# Side-chain requirements for binding a molybdopterin synthase sulfur carrier subunit

The site considered here poses a mixed chemical problem: an exposed hydrophobic patch is bordered by charges of both signs and runs into a glycine-rich tail. A binder must cover the nonpolar surface while accommodating the polar groups around it. The target is the molybdopterin synthase sulfur carrier subunit from Planctomycetales, and the binder is a helical minibinder of 89 residues.

Target sequence: MNVEVKLFAVAKQLSGTESISVELPADATVEELREAISEQHAELRDITARAMIAINAEYVNNKASVPADSEIALIPPVSGG

Starting binder: SPEAEKTERFIKKVKRKAAKSEKLRPILVRDAAKILRKFGPKETLALFLEIVASGRPLLGVRVFLHAVKQSPKVRASGKKLAEKLKALQ

Predicted structure:
Amino acid sequence: MNVEVKLFAVAKQLSGTESISVELPADATVEELREAISEQHAELRDITARAMIAINAEYVNNKASVPADSEIALIPPVSGG
Amino acid sequence: SPEAEKTERFIKKVKRKAAKSEKLRPILVRDAAKILRKFGPKETLALFLEIVASGRPLLGVRVFLHAVKQSPKVRASGKKLAEKLKALQ
Repeated sequence: MNVEVKLFAVAKQLSGTESISVELPADATVEELREAISEQHAELRDITARAMIAINAEYVNNKASVPADSEIALIPPVSGG
Repeated sequence: SPEAEKTERFIKKVKRKAAKSEKLRPILVRDAAKILRKFGPKETLALFLEIVASGRPLLGVRVFLHAVKQSPKVRASGKKLAEKLKALQ
């Protein structure tokens, strides 16, 4: 499946775009999403390791599943990330 | 059908989030931004304003609540607003 990840602040600056498309297997975890971002969008590798992931406006941990058709945001660390 | 039921639940969830977003936007723009402007790092204020301007005030609440948790200065000024915002979620 392809998901859209919204980018803000330094992540948007690094990528040059407001969002990215990321290809995932069905039922992928947030950990697998971070790995896919790092592999498919190498300019975001370092920030993705330190960023928070929000799905439908809720912060999620690495074990959570990524639902199809969800709104995903990569939230960079801003104070001691 | 199970697919039709999933679609209906998703639509209801989106409608509830949209209604909550409308209630939160005035509070977030005025009160949370003021606290972050005074006591938060400039990067945190910029991120918060960018997220709210993108039409995502619920995500903006998450950024503000995280700042309250991580910064003593933001927490001292923003504790009451944070309690109010948590109650609205």

All structures and binding effects come from computation, and none is measured. Each variant is made from, and compared with, the best design so far, called the reference.

## 1. T44L, L47M, L59Y and R62N

In the binder's third helix, T44 touches target V78 and L47 touches target F8. In the fourth, L59 contacts target F8, A57 and I75, while R62 hydrogen-bonds to the target's A57 backbone, pairs with its E58 and rests on its Y59. Relative to the reference, these mutations are likely detrimental to binding.

The new tyrosine hydrogen-bonds to target N56, A57 and E71, but both it and the methionine leave target F8. The asparagine keeps only the backbone bond. Uncovering F8 may outweigh the polar gains, although no single mutation can be blamed.

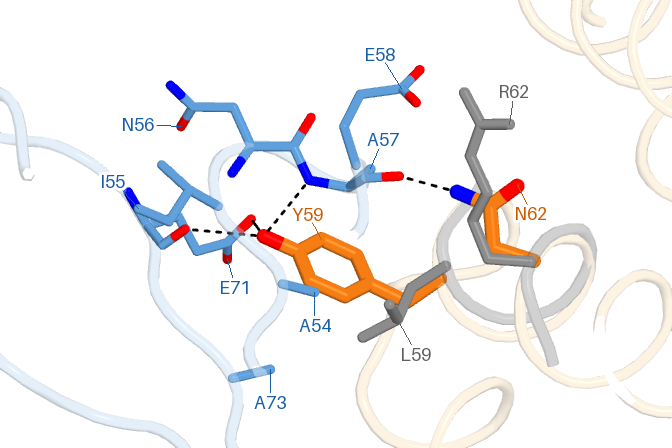
L59Y and R62N near target N56, A57, E58 and E71, with old side chains in gray, new ones in orange and target residues in blue. In every panel, a dashed line is a polar contact in that particular model; some don't hold up in repeat predictions, and the text doesn't count them.

## 2. L47F

Binder L47 lies against the ring of target F8. Evaluated alone, L47F hurts predicted binding severely. No reliable bound arrangement emerges, so there are no new contacts to read; a rigid ring may fit less easily than leucine.

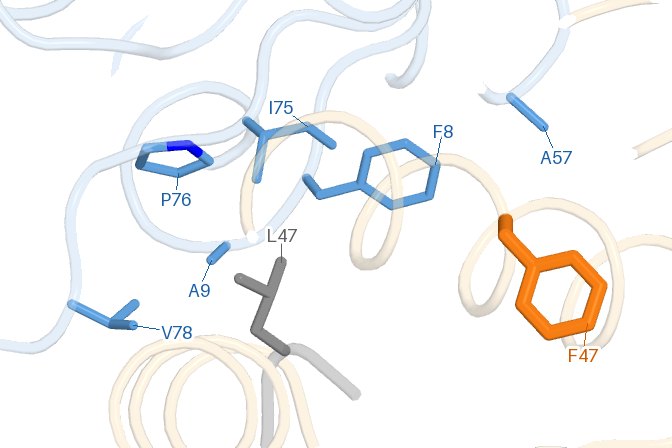
L47F, laid onto the earlier design's pose, near target F8, A9, I75 and P76.

## 3. R56A

R56, in the loop between the binder's third and fourth helices, forms a salt bridge with target E71 and lies alongside the similarly charged target K6. Once R56A is introduced, the modelled interaction weakens sharply, and the binder's placement becomes uncertain. Alanine can neither reach E71 nor pack along K6, which probably costs more than the relief of repulsion returns.

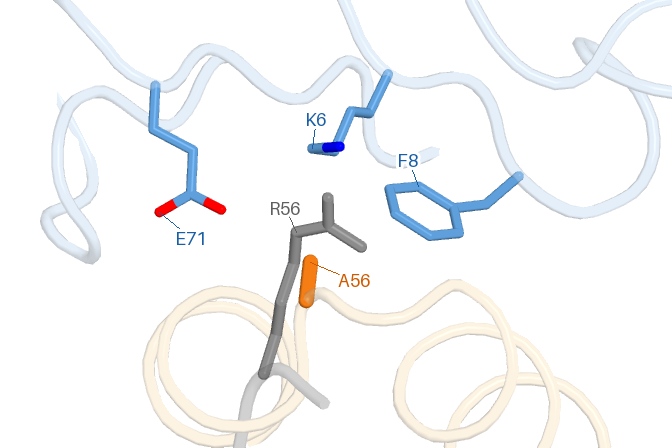
R56A beside target K6, F8 and E71.

## 4. L59I

Binder L59 sits among target F8, A57 and I75. L59I is likely to be highly detrimental to binding, and the model finds no dependable pose. Isoleucine matches leucine in volume but branches nearer the backbone, suggesting that shape matters here beyond hydrophobicity.

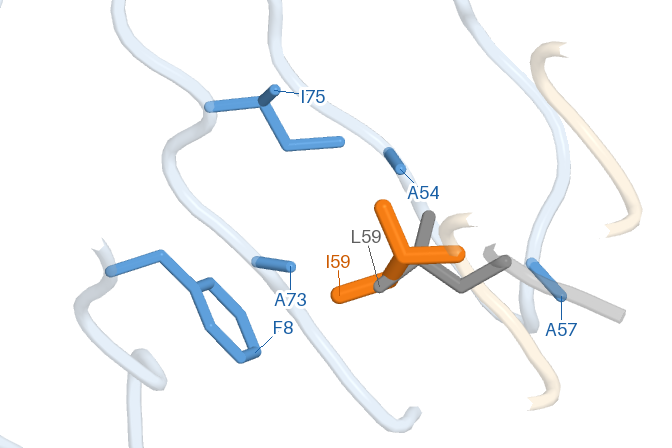
L59I among target F8, A54, A57 and I75.

## 5. L59F

The same binder leucine, with its contacts to target F8, A57 and I75, becomes aromatic. In the calculation, this hurts binding greatly and leaves the pose unresolved. A flat ring may be unable to reproduce the way leucine fills this hollow.

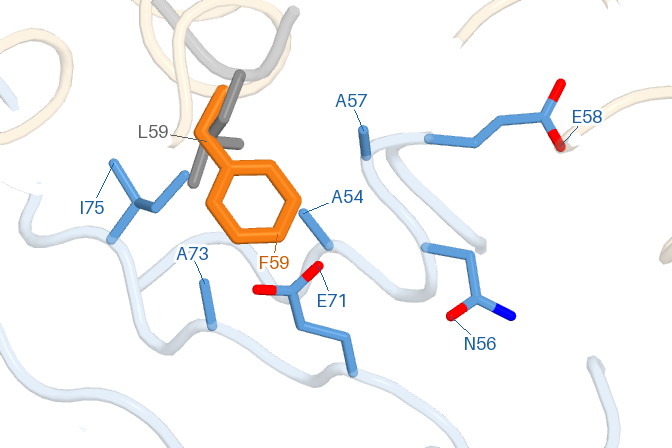
L59F near target A54, A57, A73 and I75.

## 6. G40A

G40 lies in the loop before the binder's third helix and has no persistent contact with the target. With G40A, the predicted interaction strengthens, and this variant becomes the reference.

The alanine makes no steady contact either, but binder P41 now touches target G81, and binder S71 packs against target G80 and hydrogen-bonds to its backbone. Alanine permits fewer backbone conformations than glycine, so it may steady the loop that receives the tail.

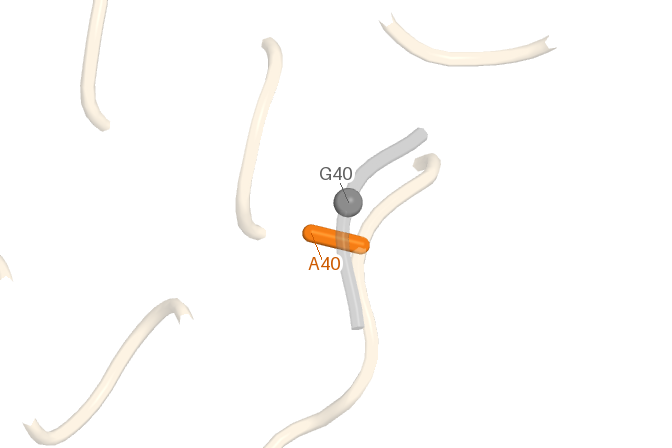
G40A, with no target residue close enough to be drawn.

## 7. R62D

Binder R62 engages the target's A57 backbone, E58 carboxylate and Y59 ring. Reversing its charge is likely very detrimental to binding. Aspartate retains only the ring contact, and binder L59 loses target I75. The new side chain cannot donate a hydrogen bond and brings negative charge near target E58, both plausible penalties.

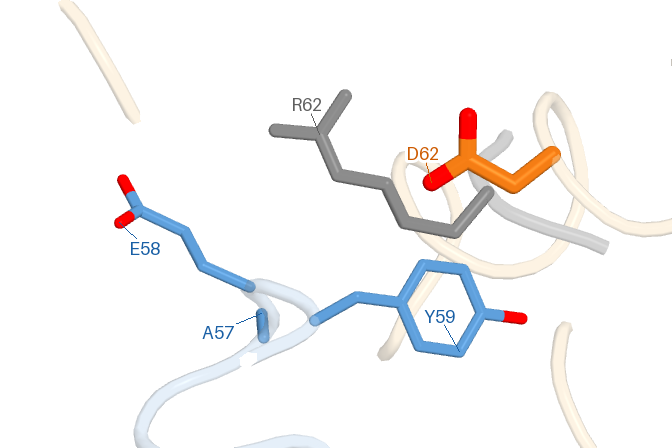
R62D facing target A57, E58 and Y59.

## 8. T44Y, I51F, R62L and V63I

Binder T44 grazes target V78 and S79, I51 contacts target F8, and V63 brushes target Y59, I75 and V78. R62 holds the target's A57–Y59 loop. Together, the mutations hurt computed binding badly.

Binder Y44 packs against target V78 and F51 adds target I75, but L62 forfeits the hydrogen bond and salt bridge, and binder L59 loses I75. Added nonpolar bulk apparently fails to compensate, though the individual effects remain unknown.

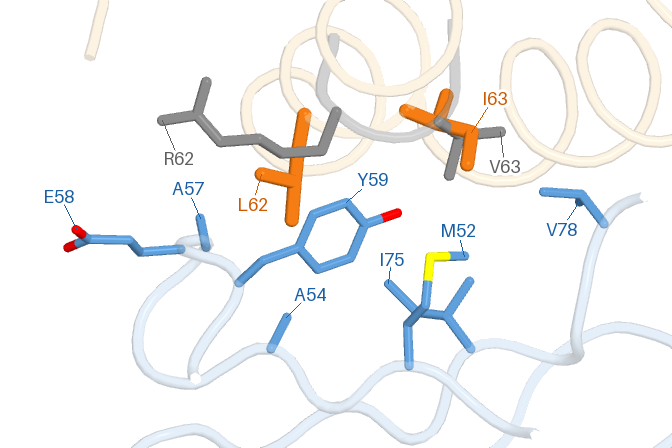
R62L and V63I near target A57, E58, Y59 and I75.

## 9. R56H, L59M, H66F and A67V

Binder R56 contacts target K6 and E71, and L59 contacts target A57 and I75. Further along the fourth helix, H66 touches target M52 and V78, and A67 grazes V78. Once these mutations are introduced, the modelled interaction weakens.

The new histidine moves to target A57, the methionine spreads to target A54 and Y59, the phenylalanine keeps only V78, and the valine meets target G80. The bridge to target E71 disappears, as do the polar contacts of unchanged binder R62. These losses may explain the decline.

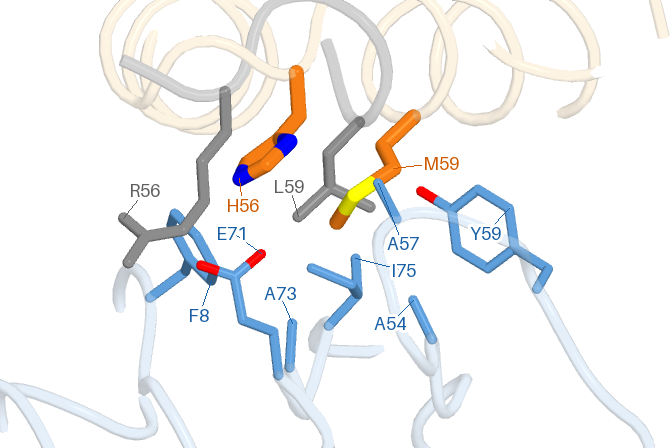
L59M and R56H near target A54, A57, Y59, E71 and I75.

## 10. P41L, R56W, L58W and A67W

Binder P41 touches target G81 and R56 pairs with target E71, while L58 and A67 only skim target A57 and V78, respectively. This combination is likely to be strongly detrimental to binding.

Binder W56 lies against target E71 without a compensating charge, W67 reaches target V78, and W58 finds no steady partner. Binder L59 loses target I75. Such large rings may disturb the fit, but none is tested alone.

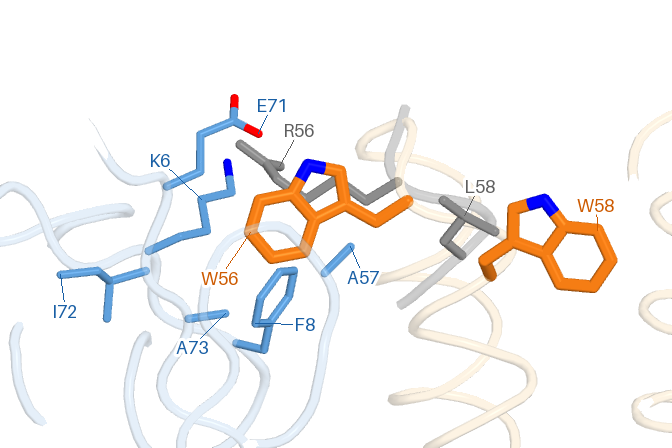
R56W and L58W near target K6, A57, E71 and A73.

## 11. R62T

Binder R62 again starts from its contacts with target A57, E58 and Y59. Replacing it with threonine helps predicted binding, and the reference now carries G40A and R62T.

Threonine keeps the A57 backbone bond and the Y59 packing, while binder T44 and L47 gain contact with target V78. The E58 salt bridge is lost, along with some tail contacts, so it appears dispensable. A compact side chain offering both a hydroxyl and a methyl group may let the helices seat better.

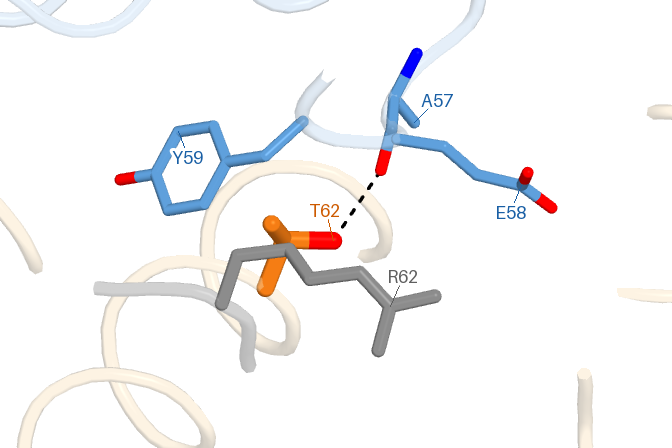
R62T beside target A57, E58 and Y59.

## 12. R9K, L59M, T62S and V63I

R9, in the binder's first helix, has no steady target partner. Binder L59 contacts target F8, A57 and I75, T62 contacts target A57 and Y59, and V63 grazes target Y59 and I75. With these mutations, the computed interaction weakens greatly.

Methionine shifts away from target F8, and serine keeps the backbone bond but loses the packing on target Y59. The other mutations change little locally. Poorer coverage of these aromatic rings is a plausible cause, though neither loss is isolated.

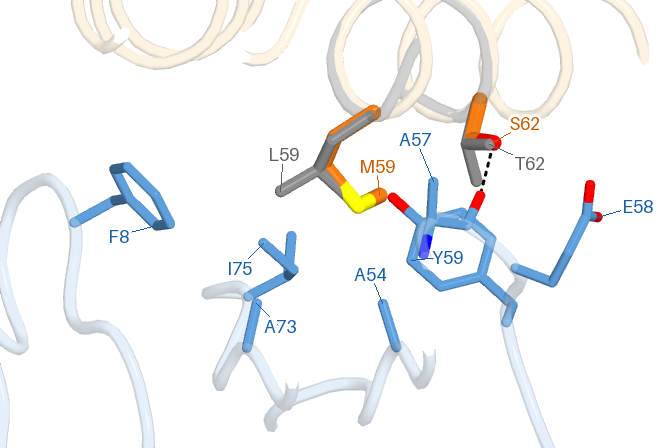
L59M and T62S near target F8, A57, Y59 and I75.

## 13. P41R, L47F, E50S and R56H

Binder P41 brushes target V78, L47 contacts target F8 and V78, and R56 pairs with target E71. E50, in the third helix, packs against target F8, hydrogen-bonds to the target's A9 backbone and pairs with its K12. The set is likely very detrimental to binding.

Binder F47 spreads over target F8, A9, I75 and P76, and H56 hydrogen-bonds to target E71. However, R41 finds no partner and S50 barely reaches the target. Removing the salt bridges on both flanks of the patch may contribute.

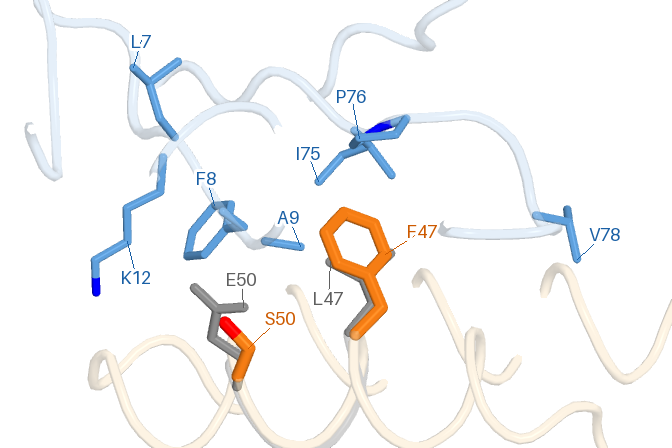
L47F and E50S near target F8, A9, K12, I75 and P76.

## 14. E43L, L47A, S54D and L58A

Binder L47 packs against target F8 and V78, whereas E43, S54 and L58 merely graze target V78, F8 and A57, respectively. In the model, these mutations hurt binding substantially.

The new leucine reaches target V10 and P76, but the alanine at position 47 contacts neither F8 nor V78, and binder L59 loses target I75. Binder D54 and A58 remain marginal. Peripheral packing probably cannot replace the central contacts lost.

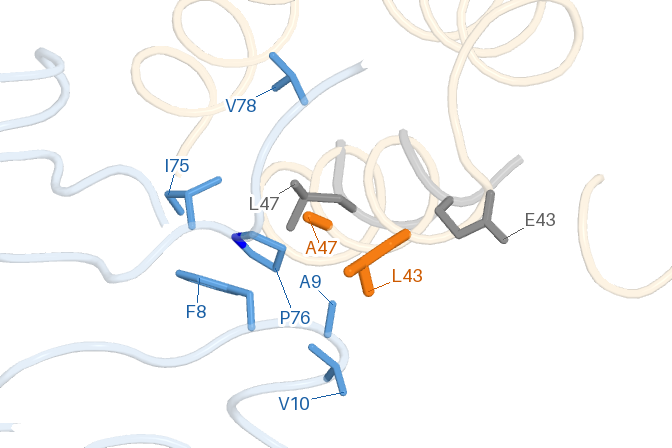
L47A and E43L near target F8, V10, P76 and V78.

## 15. L47F with G40A and R62T present

In the current reference, binder L47 spans target F8 and V78. Once L47F is introduced into this background, the predicted interaction weakens markedly.

This time a pose is obtained, with the ring keeping both partners and adding target A9, I75 and P76. The contacts do not explain the decline. Since phenylalanine fares poorly in both backgrounds, it may crowd the interface despite touching more of it.

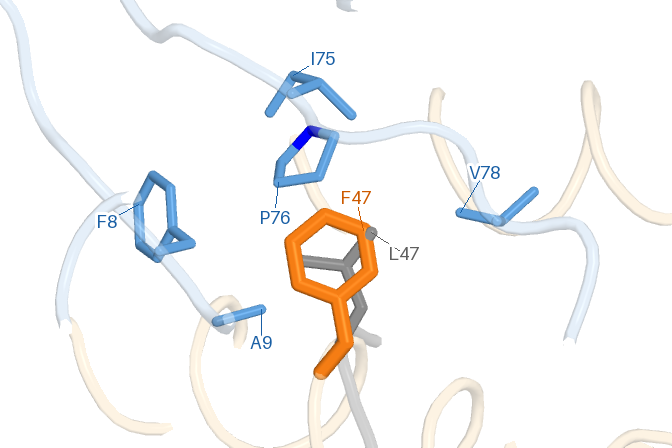
L47F against target F8, A9, I75, P76 and V78.

## 16. K13S, K42P, G60A and S77A

K13, in the binder's first helix, hydrogen-bonds to the backbone of target D69. K42, G60 and S77, in its third, fourth and fifth helices, have no lasting target contacts. These mutations are likely beneficial for binding, and all are carried into the reference.

None of the new residues steadily touches the target. Instead, binder K15 pairs with target E58, and binder A40 and P41 meet target G80. Proline suits the start of a helix and alanine its interior, so a better preorganized binder is one interpretation, with no single mutation earning the credit.

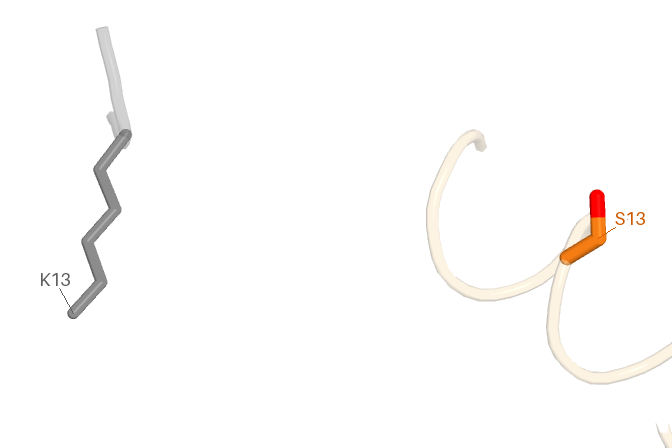
K13S, with the old binder laid onto the new pose and no target residue close enough to be drawn.

## 17. E50F

Binder E50 engages target F8, the A9 backbone and K12. E50F hurts computed binding severely, leaving no trustworthy pose. Phenylalanine can supply neither the hydrogen bond nor the negative charge, which suggests that this edge of the patch needs a polar partner.

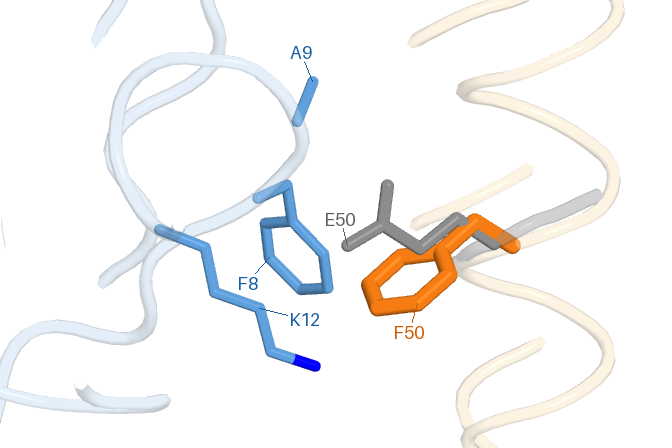
E50F beside target F8, A9 and K12.

## 18. T62K

Binder T62 hydrogen-bonds to the target's A57 backbone and rests on its Y59. With lysine in its place, the modelled interaction weakens sharply.

Lysine keeps both contacts and forms a salt bridge with target E58, yet binder T44 and L47 lose target V78. This mirrors R62T and suggests that a long side chain here compromises packing elsewhere, although it does not explain the size of the decline.

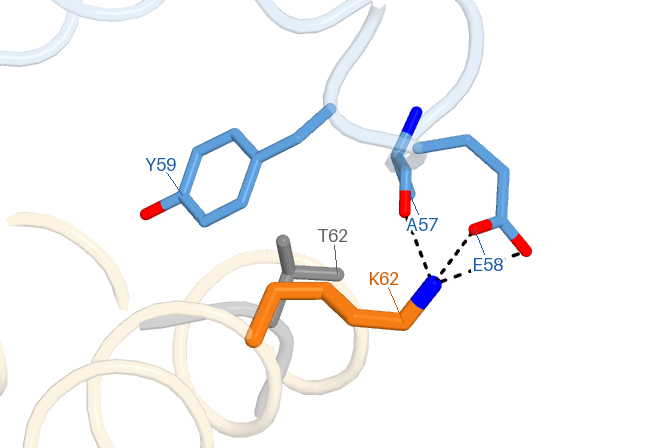
T62K facing target A57, E58 and Y59.

## 19. S54N

S54, at the end of the binder's third helix, grazes target F8. S54N is likely about neutral for binding, and the reference is unchanged. Asparagine packs against F8, and binder S71 regains its hydrogen bond to the target's G80 backbone, but these peripheral additions appear to bring little net benefit.

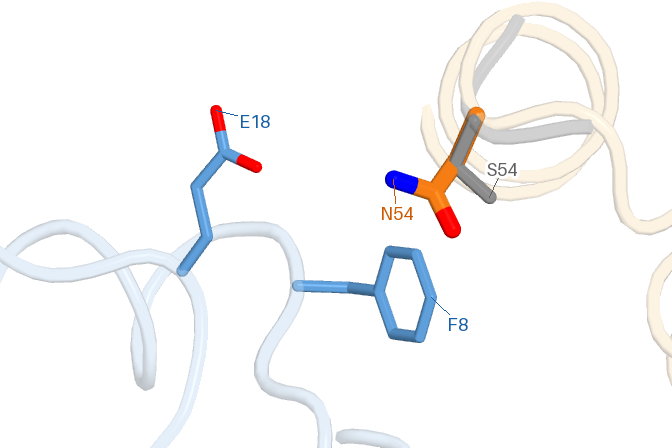
S54N near target F8 and E18.

## The resulting design

The best design is variant 16, which carries K13S, G40A, K42P, G60A, R62T and S77A. It is predicted to bind far better than the starting binder, and its interface is modelled with confidence.

Final binder: SPEAEKTERFIKSVKRKAAKSEKLRPILVRDAAKILRKFAPPETLALFLEIVASGRPLLAVTVFLHAVKQSPKVRAAGKKLAEKLKALQ

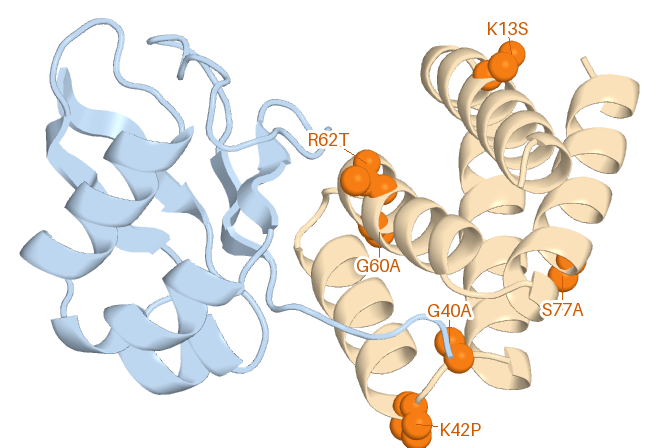
The final complex, with the target in pale blue, the binder in pale orange and side chains that differ from the start as orange spheres.

## What the target asks of a binder

The predictions favor an aliphatic center, with binder L47, I51 and L59 covering target F8, I75 and V78. Leucine is preferred at positions 47 and 59: phenylalanine fares poorly at both, as does isoleucine at 59. The flanks call for complementary charges, with binder E50 facing target K12 and the A9 backbone, and binder R56 facing target E71.

At binder position 62, the predictions favor threonine, which hydrogen-bonds to the target's A57 backbone and packs against its Y59. Aspartate and lysine are best avoided there, and target E58 can instead pair with binder K15. The target's tail is received by binder A40, P41, T44, Q70 and S71, and mutations that plausibly stiffen the binder are favored even without direct contact. Added bulk and extra contacts are poor guides to predicted binding, especially when they displace the central packing or the flanking salt bridges.